Mutations in a nanobody modelled against a bacterial phosphatase domain

The target was the tyrosine specific protein phosphatases domain-containing protein from Candidatus Wildermuthbacteria.

Target sequence: MIGIGTAKEGRQKAAEGSVFVINVAEVELNPSAHLCCPVNDGDEQKPRFSIAVLDGLATIIQEKVNEGQEVFVHCEGGLWRSPLVVAWYYKRYGNMSLAQAYEKVRKIRPNLKEVLDWMIVRP

Starting nanobody, numbered sequentially along the chain: QVQLVESGGGLVQAGGSLRLSCAASGRTLSKMDSGWFRQAQGKEREFVATISWKIIMMYYTNSVKGRFTISRDDATNTVYLQMNSLKPEDTAIYYCAADEQKPFILSTDDGDFSYWGQGTQVTVSS

This is the structural model for those sequences.
């Protein structure tokens, strides 16, 4: 239903053409993605993730799921930014905490790295 | 008021590339939704690609993803459409469009855009 992976996997999925591909990292990682929306502010020492951006992406994901479209969300390594985006979607639409959402995502991405609470900010 | 002027159209062989430019004056495009639409002879105008100002967000119609890239240059207030691997079915008048940004809505309907350029012809021969 909703997949998570690397930029390489995202390029493969986009080339196959059967899933809606969302790149949540740098645009150059996947020029073939249907949607590109980088989710962090680029501050390498104190990265920040906007709640408004996460909410907006969750809304788009829900729209595609409601259309019966399979969705694939990727960043570069598939371990940090894209797990957050998918976890935030499950939190928002699946009646669960972010911690519970991360446990659901960990079943398909066992080595994910959770984003720390202070990194998730209201803009 | 914003005025939009497209350039870069022309005749190209199938498999070729073109880059369309849309220069804006009056207001900055970085504070708007901007996009490209196209209209083939005898057909309705259709969505090609959009780019948003509040967040960096680019969205493409299925028939062009992987071949076309929308981008912007804030310093020159210009939106680009890089078109690669062109096909005869890409033949159309290409229009640049802009409107006030709509948060987290994929603006794919031409009715979502208030400002339009004059269009530039792209012809792809077999």
């Amino acid at each position: 239903m909703i997949g998570i992976g690397t930029a390489k996997e995202g390029r493969q999925k986009a080339a196959e053409g059967s899933v809606f591909v969302i790149n949540v990292a740098e645009v150059e990682l996947n020029p073939s993605a249907h949607l590109c929306c980088p989710v962090n502010d680029g501050d390498e020492q104190k990265p920040r993730f906007s709640i408004a951006v996460l909410d907006g992406l969750a809304t788009i994901i829900q729209e595609k799921v409601n259309e019966g479209q399979e969705v694939f969300v990727h960043c570069e390594g598939g371990l940090w930014r894209s797990p957050l985006v998918v976890a935030w979607y499950y939190k928002r639409y699946g009646n669960m905490s972010l911690a519970q959402a991360y446990e659901k995502v960990r079943k398909i991405r066992p080595n994910l790295k959770e984003v720390l609470d202070w990194m998730i900010v209201r803009p | 008021q914003v005025q939009l002027v497209e350039s870069g159209g022309g005749l190209v062989q199938a498999g070729g590339s073109l880059r369309l430019s849309c220069a804006a004056s009056g207001r900055t495009l970085s504070k708007m939704d901007s996009g490209w639409f196209r209209q083939a002879q005898g057909k309705e105008r259709e969505f090609v690609a959009t780019i948003s100002w509040k967040i960096i967000m680019m969205y493409y119609t299925n028939s062009v993803k992987g071949r076309f890239t929308i981008s912007r240059d804030d310093a020159t207030n210009t939106v680009y459409l890089q078109m690669n691997s062109l096909k005869p079915e890409d033949t159309a008048i290409y229009y640049c469009a802009a409107d006030e940004q709509k948060p987290f809505i994929l603006s794919t309907d031409d009715g979502d855009f208030s400002y339009w350029g004059q269009g530039t012809q792209v012809t792809v021969s077999s």

All structures and binding outcomes described here were computed, and none was measured.

The first step combined I55D, I56V, Y59F and L106D, and was predicted to impair binding severely. No reliable complex emerged. In the starting nanobody, CDR2 residues Ile55 and Ile56 had rested on target Val53 and Pro38, and Tyr59 on target Phe20, His34 and Leu35. Leu106 in CDR3 had met target Ile60. Placing aspartates against nonpolar side chains was plausibly costly, although no single mutation could be blamed. The starting design remained the parent sequence.

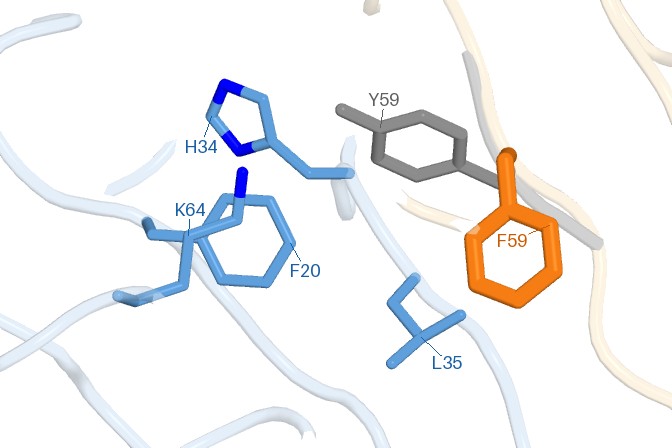
Y59F overlaid on the parent pose near target Phe20, His34, Leu35 and Lys64, with the old side chain gray, the new one orange and target residues blue. In every panel, a dashed line is a polar contact in that particular model; some don't hold up in repeat predictions, and the text doesn't count them.

With I56L, P103G, S107L and T108D, the modelled interface improved. Leu56 only grazed target Cys36, Cys37 and Pro38, whereas Ile56 had packed against Pro38. The three CDR3 positions made no lasting target contact before or after. However, binder Met57 now reached target Ile60, and binder Leu106 reached target Leu35. The loops may have settled differently, but the gain could not be assigned to one mutation. All four were carried forward.

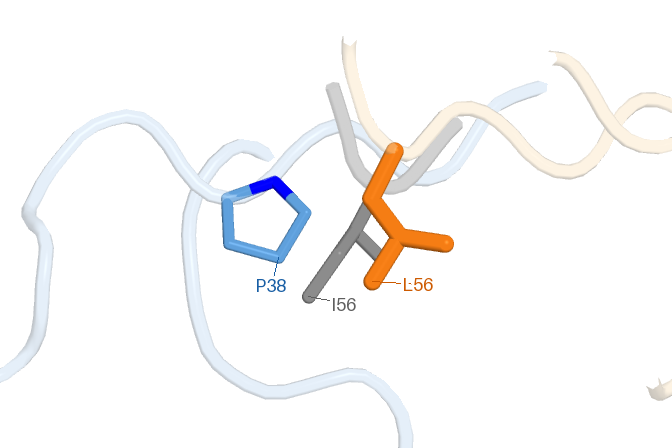
I56L beside target Pro38.

Introducing I55K, Y59G, F104T and L106I made the modelled interaction much weaker, and the binder could no longer be placed with confidence. Lys55 brought a charge to the site facing target Val53, and Gly59 removed the ring that had covered target Phe20 and Leu35. In CDR3, Thr104 was smaller and more polar than the phenylalanine lying on target Ala52 and Gly56, while Ile106 reshaped the side chain meeting Leu35 and Ile60. Lost nonpolar packing was a likely cause, and the set was discarded.

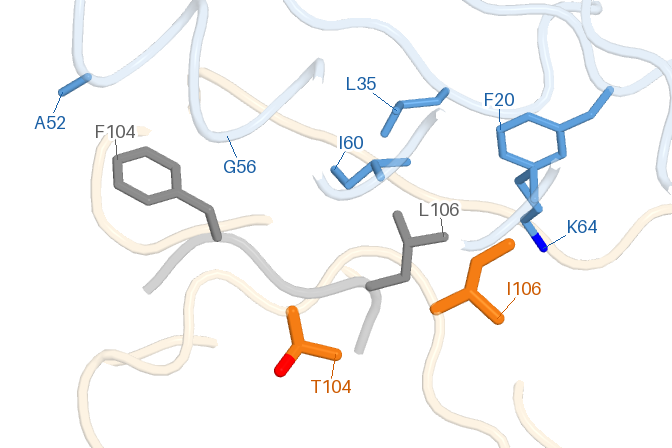
F104T and L106I overlaid on the parent pose, with target Phe20, Leu35, Ala52, Gly56, Ile60 and Lys64.

The combination of L56Y, M57R, M58F and L106H was predicted to be very harmful. It gave no credible pose and was dropped. Binder Met57 had lain against target Leu35, Cys37 and Ile60, a hydrophobic patch probably unsuited to arginine. Met58 had packed on target Val27 and Cys36 and formed a backbone hydrogen bond with Cys36. Rigid rings at positions 56, 58 and 106 may also have fitted poorly.

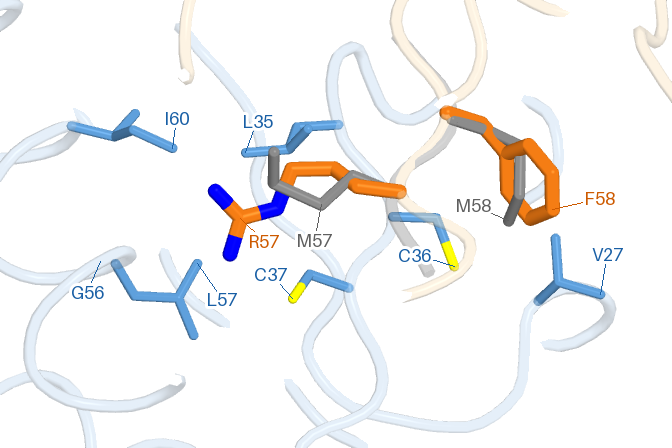
M57R and M58F overlaid on the parent pose, with target Val27, Leu35, Cys36, Cys37, Gly56, Leu57 and Ile60.

F104I alone was predicted to improve binding greatly. In the parent, Phe104 had contacted Ala52 and Gly56 on a target helix. Ile104 kept both and added Val53, while binder Leu56 came to rest on target Pro38. Alanine and glycine leave a shallow surface on a helix, and the compact, branched isoleucine probably sat against it more closely than the ring had. This variant became the parent sequence.

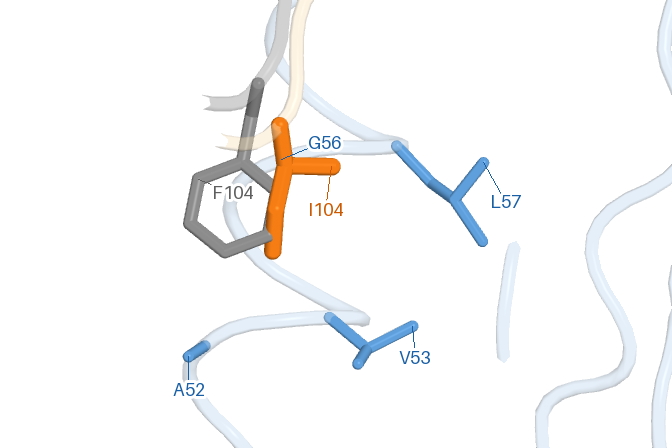
F104I beside target Ala52, Val53, Gly56 and Leu57.

After M58Q, the modelled interface deteriorated sharply and no dependable pose remained. Glutamine is about as long as methionine and can make the same backbone hydrogen bond, but it ends in a polar amide. The result suggested that the nonpolar contact with target Val27 and Cys36 mattered in its own right. Met58 was retained.

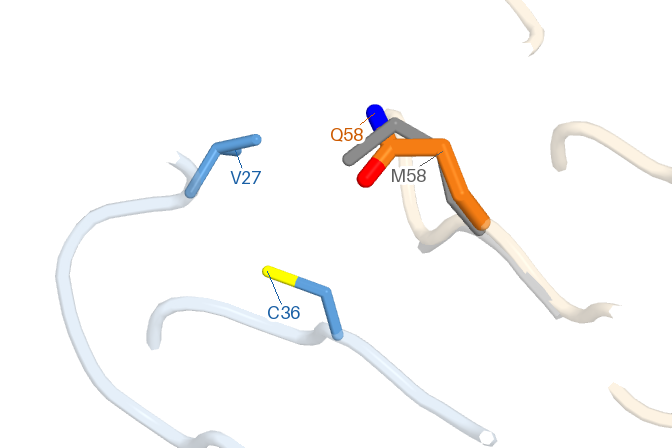
M58Q overlaid on the parent pose near target Val27 and Cys36.

The next step, L56P, was predicted to impair binding substantially. Leu56 had packed against target Pro38, whereas Pro56 only brushed Cys36, Cys37 and Pro38. Leucine itself had made similarly light contact in an earlier parent, so this may not have been the whole explanation. Proline also restricts the backbone and could have strained CDR2 near the hydrogen bond made by binder Met58. The mutation was rejected.

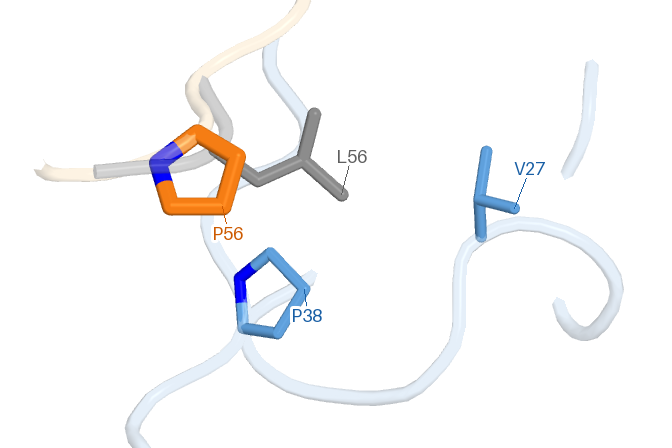
L56P beside target Val27 and Pro38.

The modelled interaction became far weaker with L56Y, M57P, Y59F and L106V, which left the binding mode unresolved. Pro57 removed the long side chain that had spanned target Leu35, Cys37 and Ile60, and Val106 shortened the one meeting Leu35 and Ile60. Tyr56 added bulk at the site facing target Pro38, and Phe59 lacked the tyrosine hydroxyl. Their effects could not be separated, and none was kept.

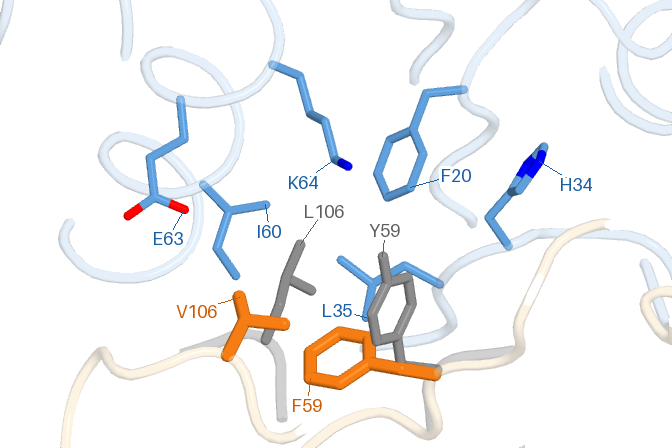
L106V and Y59F overlaid on the parent pose, with target Phe20, His34, Leu35, Ile60, Glu63 and Lys64.

I104L was predicted to be strongly harmful. Leu104 still touched target Val53 and Gly56 but lost Ala52, and binder Leu56 no longer packed on target Pro38. Leucine matches isoleucine in size but branches one carbon further from the backbone. Together with the phenylalanine comparison, this implied that the helix site was sensitive to shape as well as hydrophobicity. Ile104 stayed in the parent.

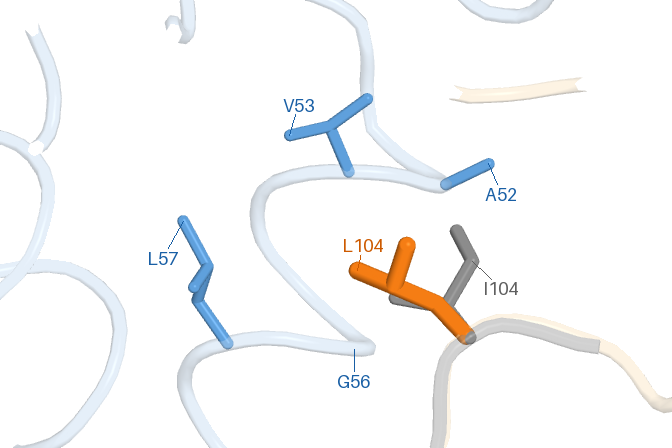
I104L beside target Ala52, Val53, Gly56 and Leu57.

When I55W, M58F, Y59E and I105L were made together, the modelled interface deteriorated markedly. No trustworthy complex was obtained. Trp55 and Phe58 put large rings where aliphatic side chains had met target Val53 and Val27, respectively, and Glu59 put a charge at the site facing Phe20 and Leu35. Binder Ile105 had only skimmed target Ile60. Crowding or burial of charge could each have contributed, and the parent was unchanged.

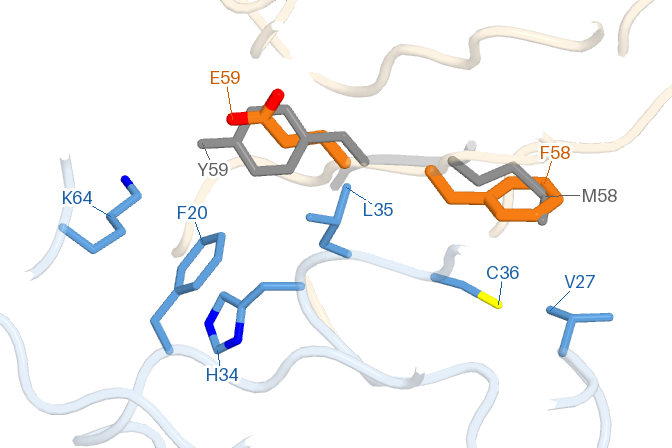
M58F and Y59E with target Phe20, Val27, His34, Leu35, Cys36 and Lys64.

D33T was predicted to impair binding heavily, leaving no convincing pose. Asp33 in CDR1 had made no persistent contact with the target, so the contacts did not explain the result. An indirect role in supporting the binding loops was possible. Asp33 was kept.

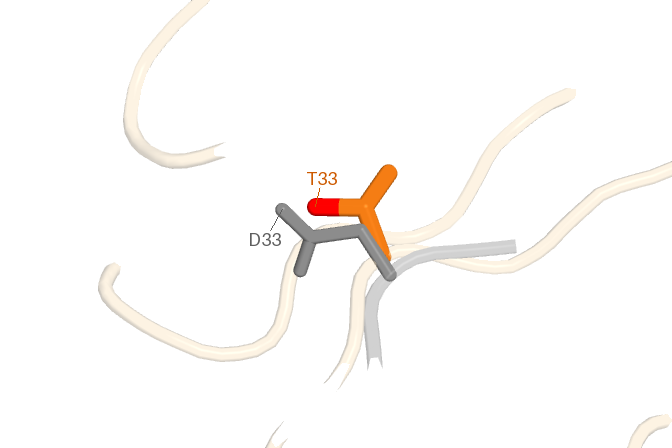
D33T, with no target residue near enough to be drawn.

With L106N, the modelled interaction grew much weaker and the nanobody lacked a well-defined position. Leu106 had bridged Leu35 on a target strand and Ile60 on the helix. Asparagine has a similar outline, but its amide would give up hydrogen bonds to water with little compensation from these side chains. That probably accounted for the loss, and leucine was retained.

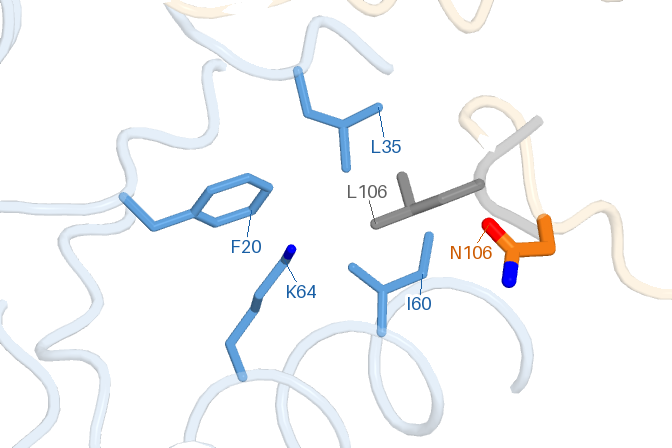
L106N with target Phe20, Leu35, Ile60 and Lys64.

On its own, Y59E was predicted to be highly harmful, and it yielded no reliable complex. Tyr59 had offered a broad aromatic face to target Phe20, His34 and Leu35. Glutamate probably could not replace that packing and would be costly to bury there. This mutation was thus sufficient for a loss like that of the earlier set containing it, and it was not adopted.

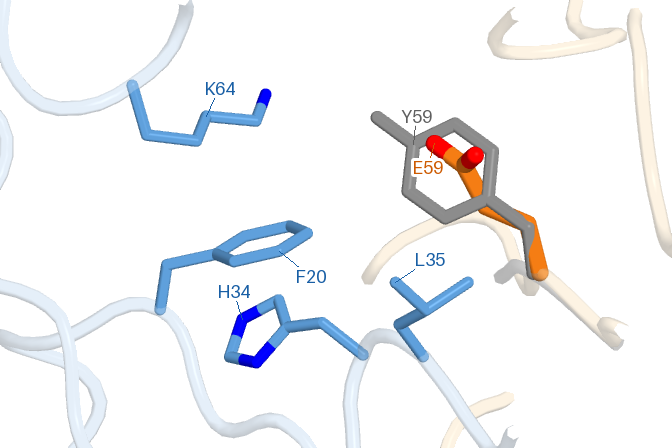
Y59E with target Phe20, His34, Leu35 and Lys64.

The set I55L, Y59L, I105W and L106F caused the modelled interface to deteriorate severely, with no credible pose. All four new side chains were hydrophobic. However, Leu55 shifted the branching at the site facing target Val53, Leu59 gave up the ring against Phe20 and His34, and Trp105 and Phe106 added bulk near Ile60. A collective mismatch in shape seemed likely, and the set was dropped.

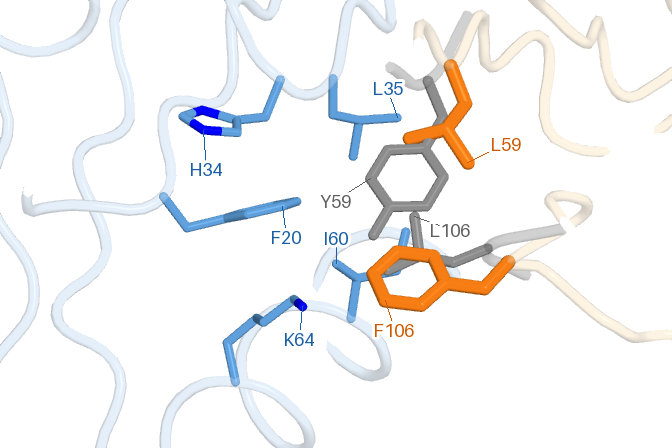
L106F and Y59L with target Phe20, His34, Leu35, Ile60 and Lys64.

Together, L29I, S52F, K102E and L107F were predicted to impair binding greatly, and no confident placement was found. None of these binder positions had steadily touched the target, so the contacts offered no explanation. Added bulk at Ser52 or charge reversal at Lys102 might have disturbed the loops. The parent sequence was kept.

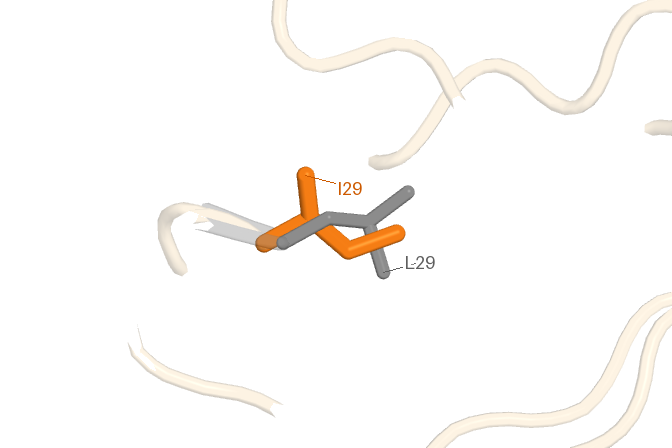
L29I, with no target residue close enough to be shown.

The best design overall carried I56L, P103G, F104I, S107L and T108D. It had a confidently modelled interface and was predicted to bind far better than the starting nanobody.

Final sequence: QVQLVESGGGLVQAGGSLRLSCAASGRTLSKMDSGWFRQAQGKEREFVATISWKILMMYYTNSVKGRFTISRDDATNTVYLQMNSLKPEDTAIYYCAADEQKGIILLDDDGDFSYWGQGTQVTVSS

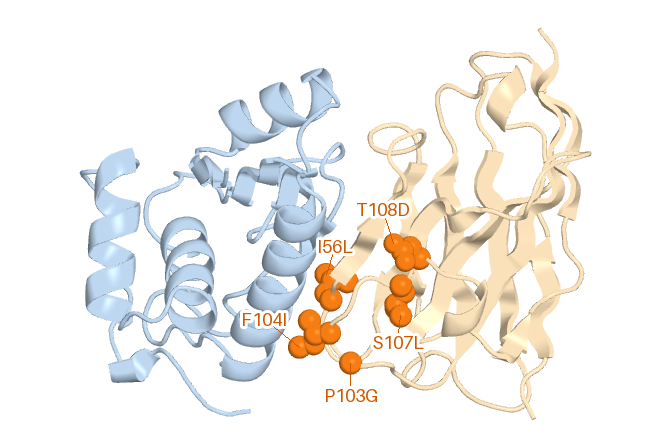
The whole final complex, with the target pale blue, the binder pale orange and side chains that differ from the start as orange spheres.

For this target, the predictions favored a largely nonpolar binding surface, secured by backbone hydrogen bonds from binder Met58 to target Cys36 and from binder Tyr60 to target His34. Framework residues Asn62, Lys65 and Gly66 added hydrogen bonds to target His34, Ala14 and Pro31, respectively, and were never varied.

Single mutations supported a nonpolar methionine at binder position 58 against target Val27 and Cys36, an aromatic tyrosine at 59 against Phe20, His34 and Leu35, and leucine at 106 between Leu35 and Ile60. At 104, isoleucine suited the helix at Ala52, Val53 and Gly56 better than phenylalanine or leucine. Binder Ile55 on target Val53, Leu56 on Pro38 and Met57 on Leu35, Cys37 and Ile60 completed the surface, although positions 55 and 57 were changed only in combinations. The predictions argued against polar or charged replacements at 58, 59 and 106, proline at 56, and threonine in place of Asp33, even though that residue made no steady target contact.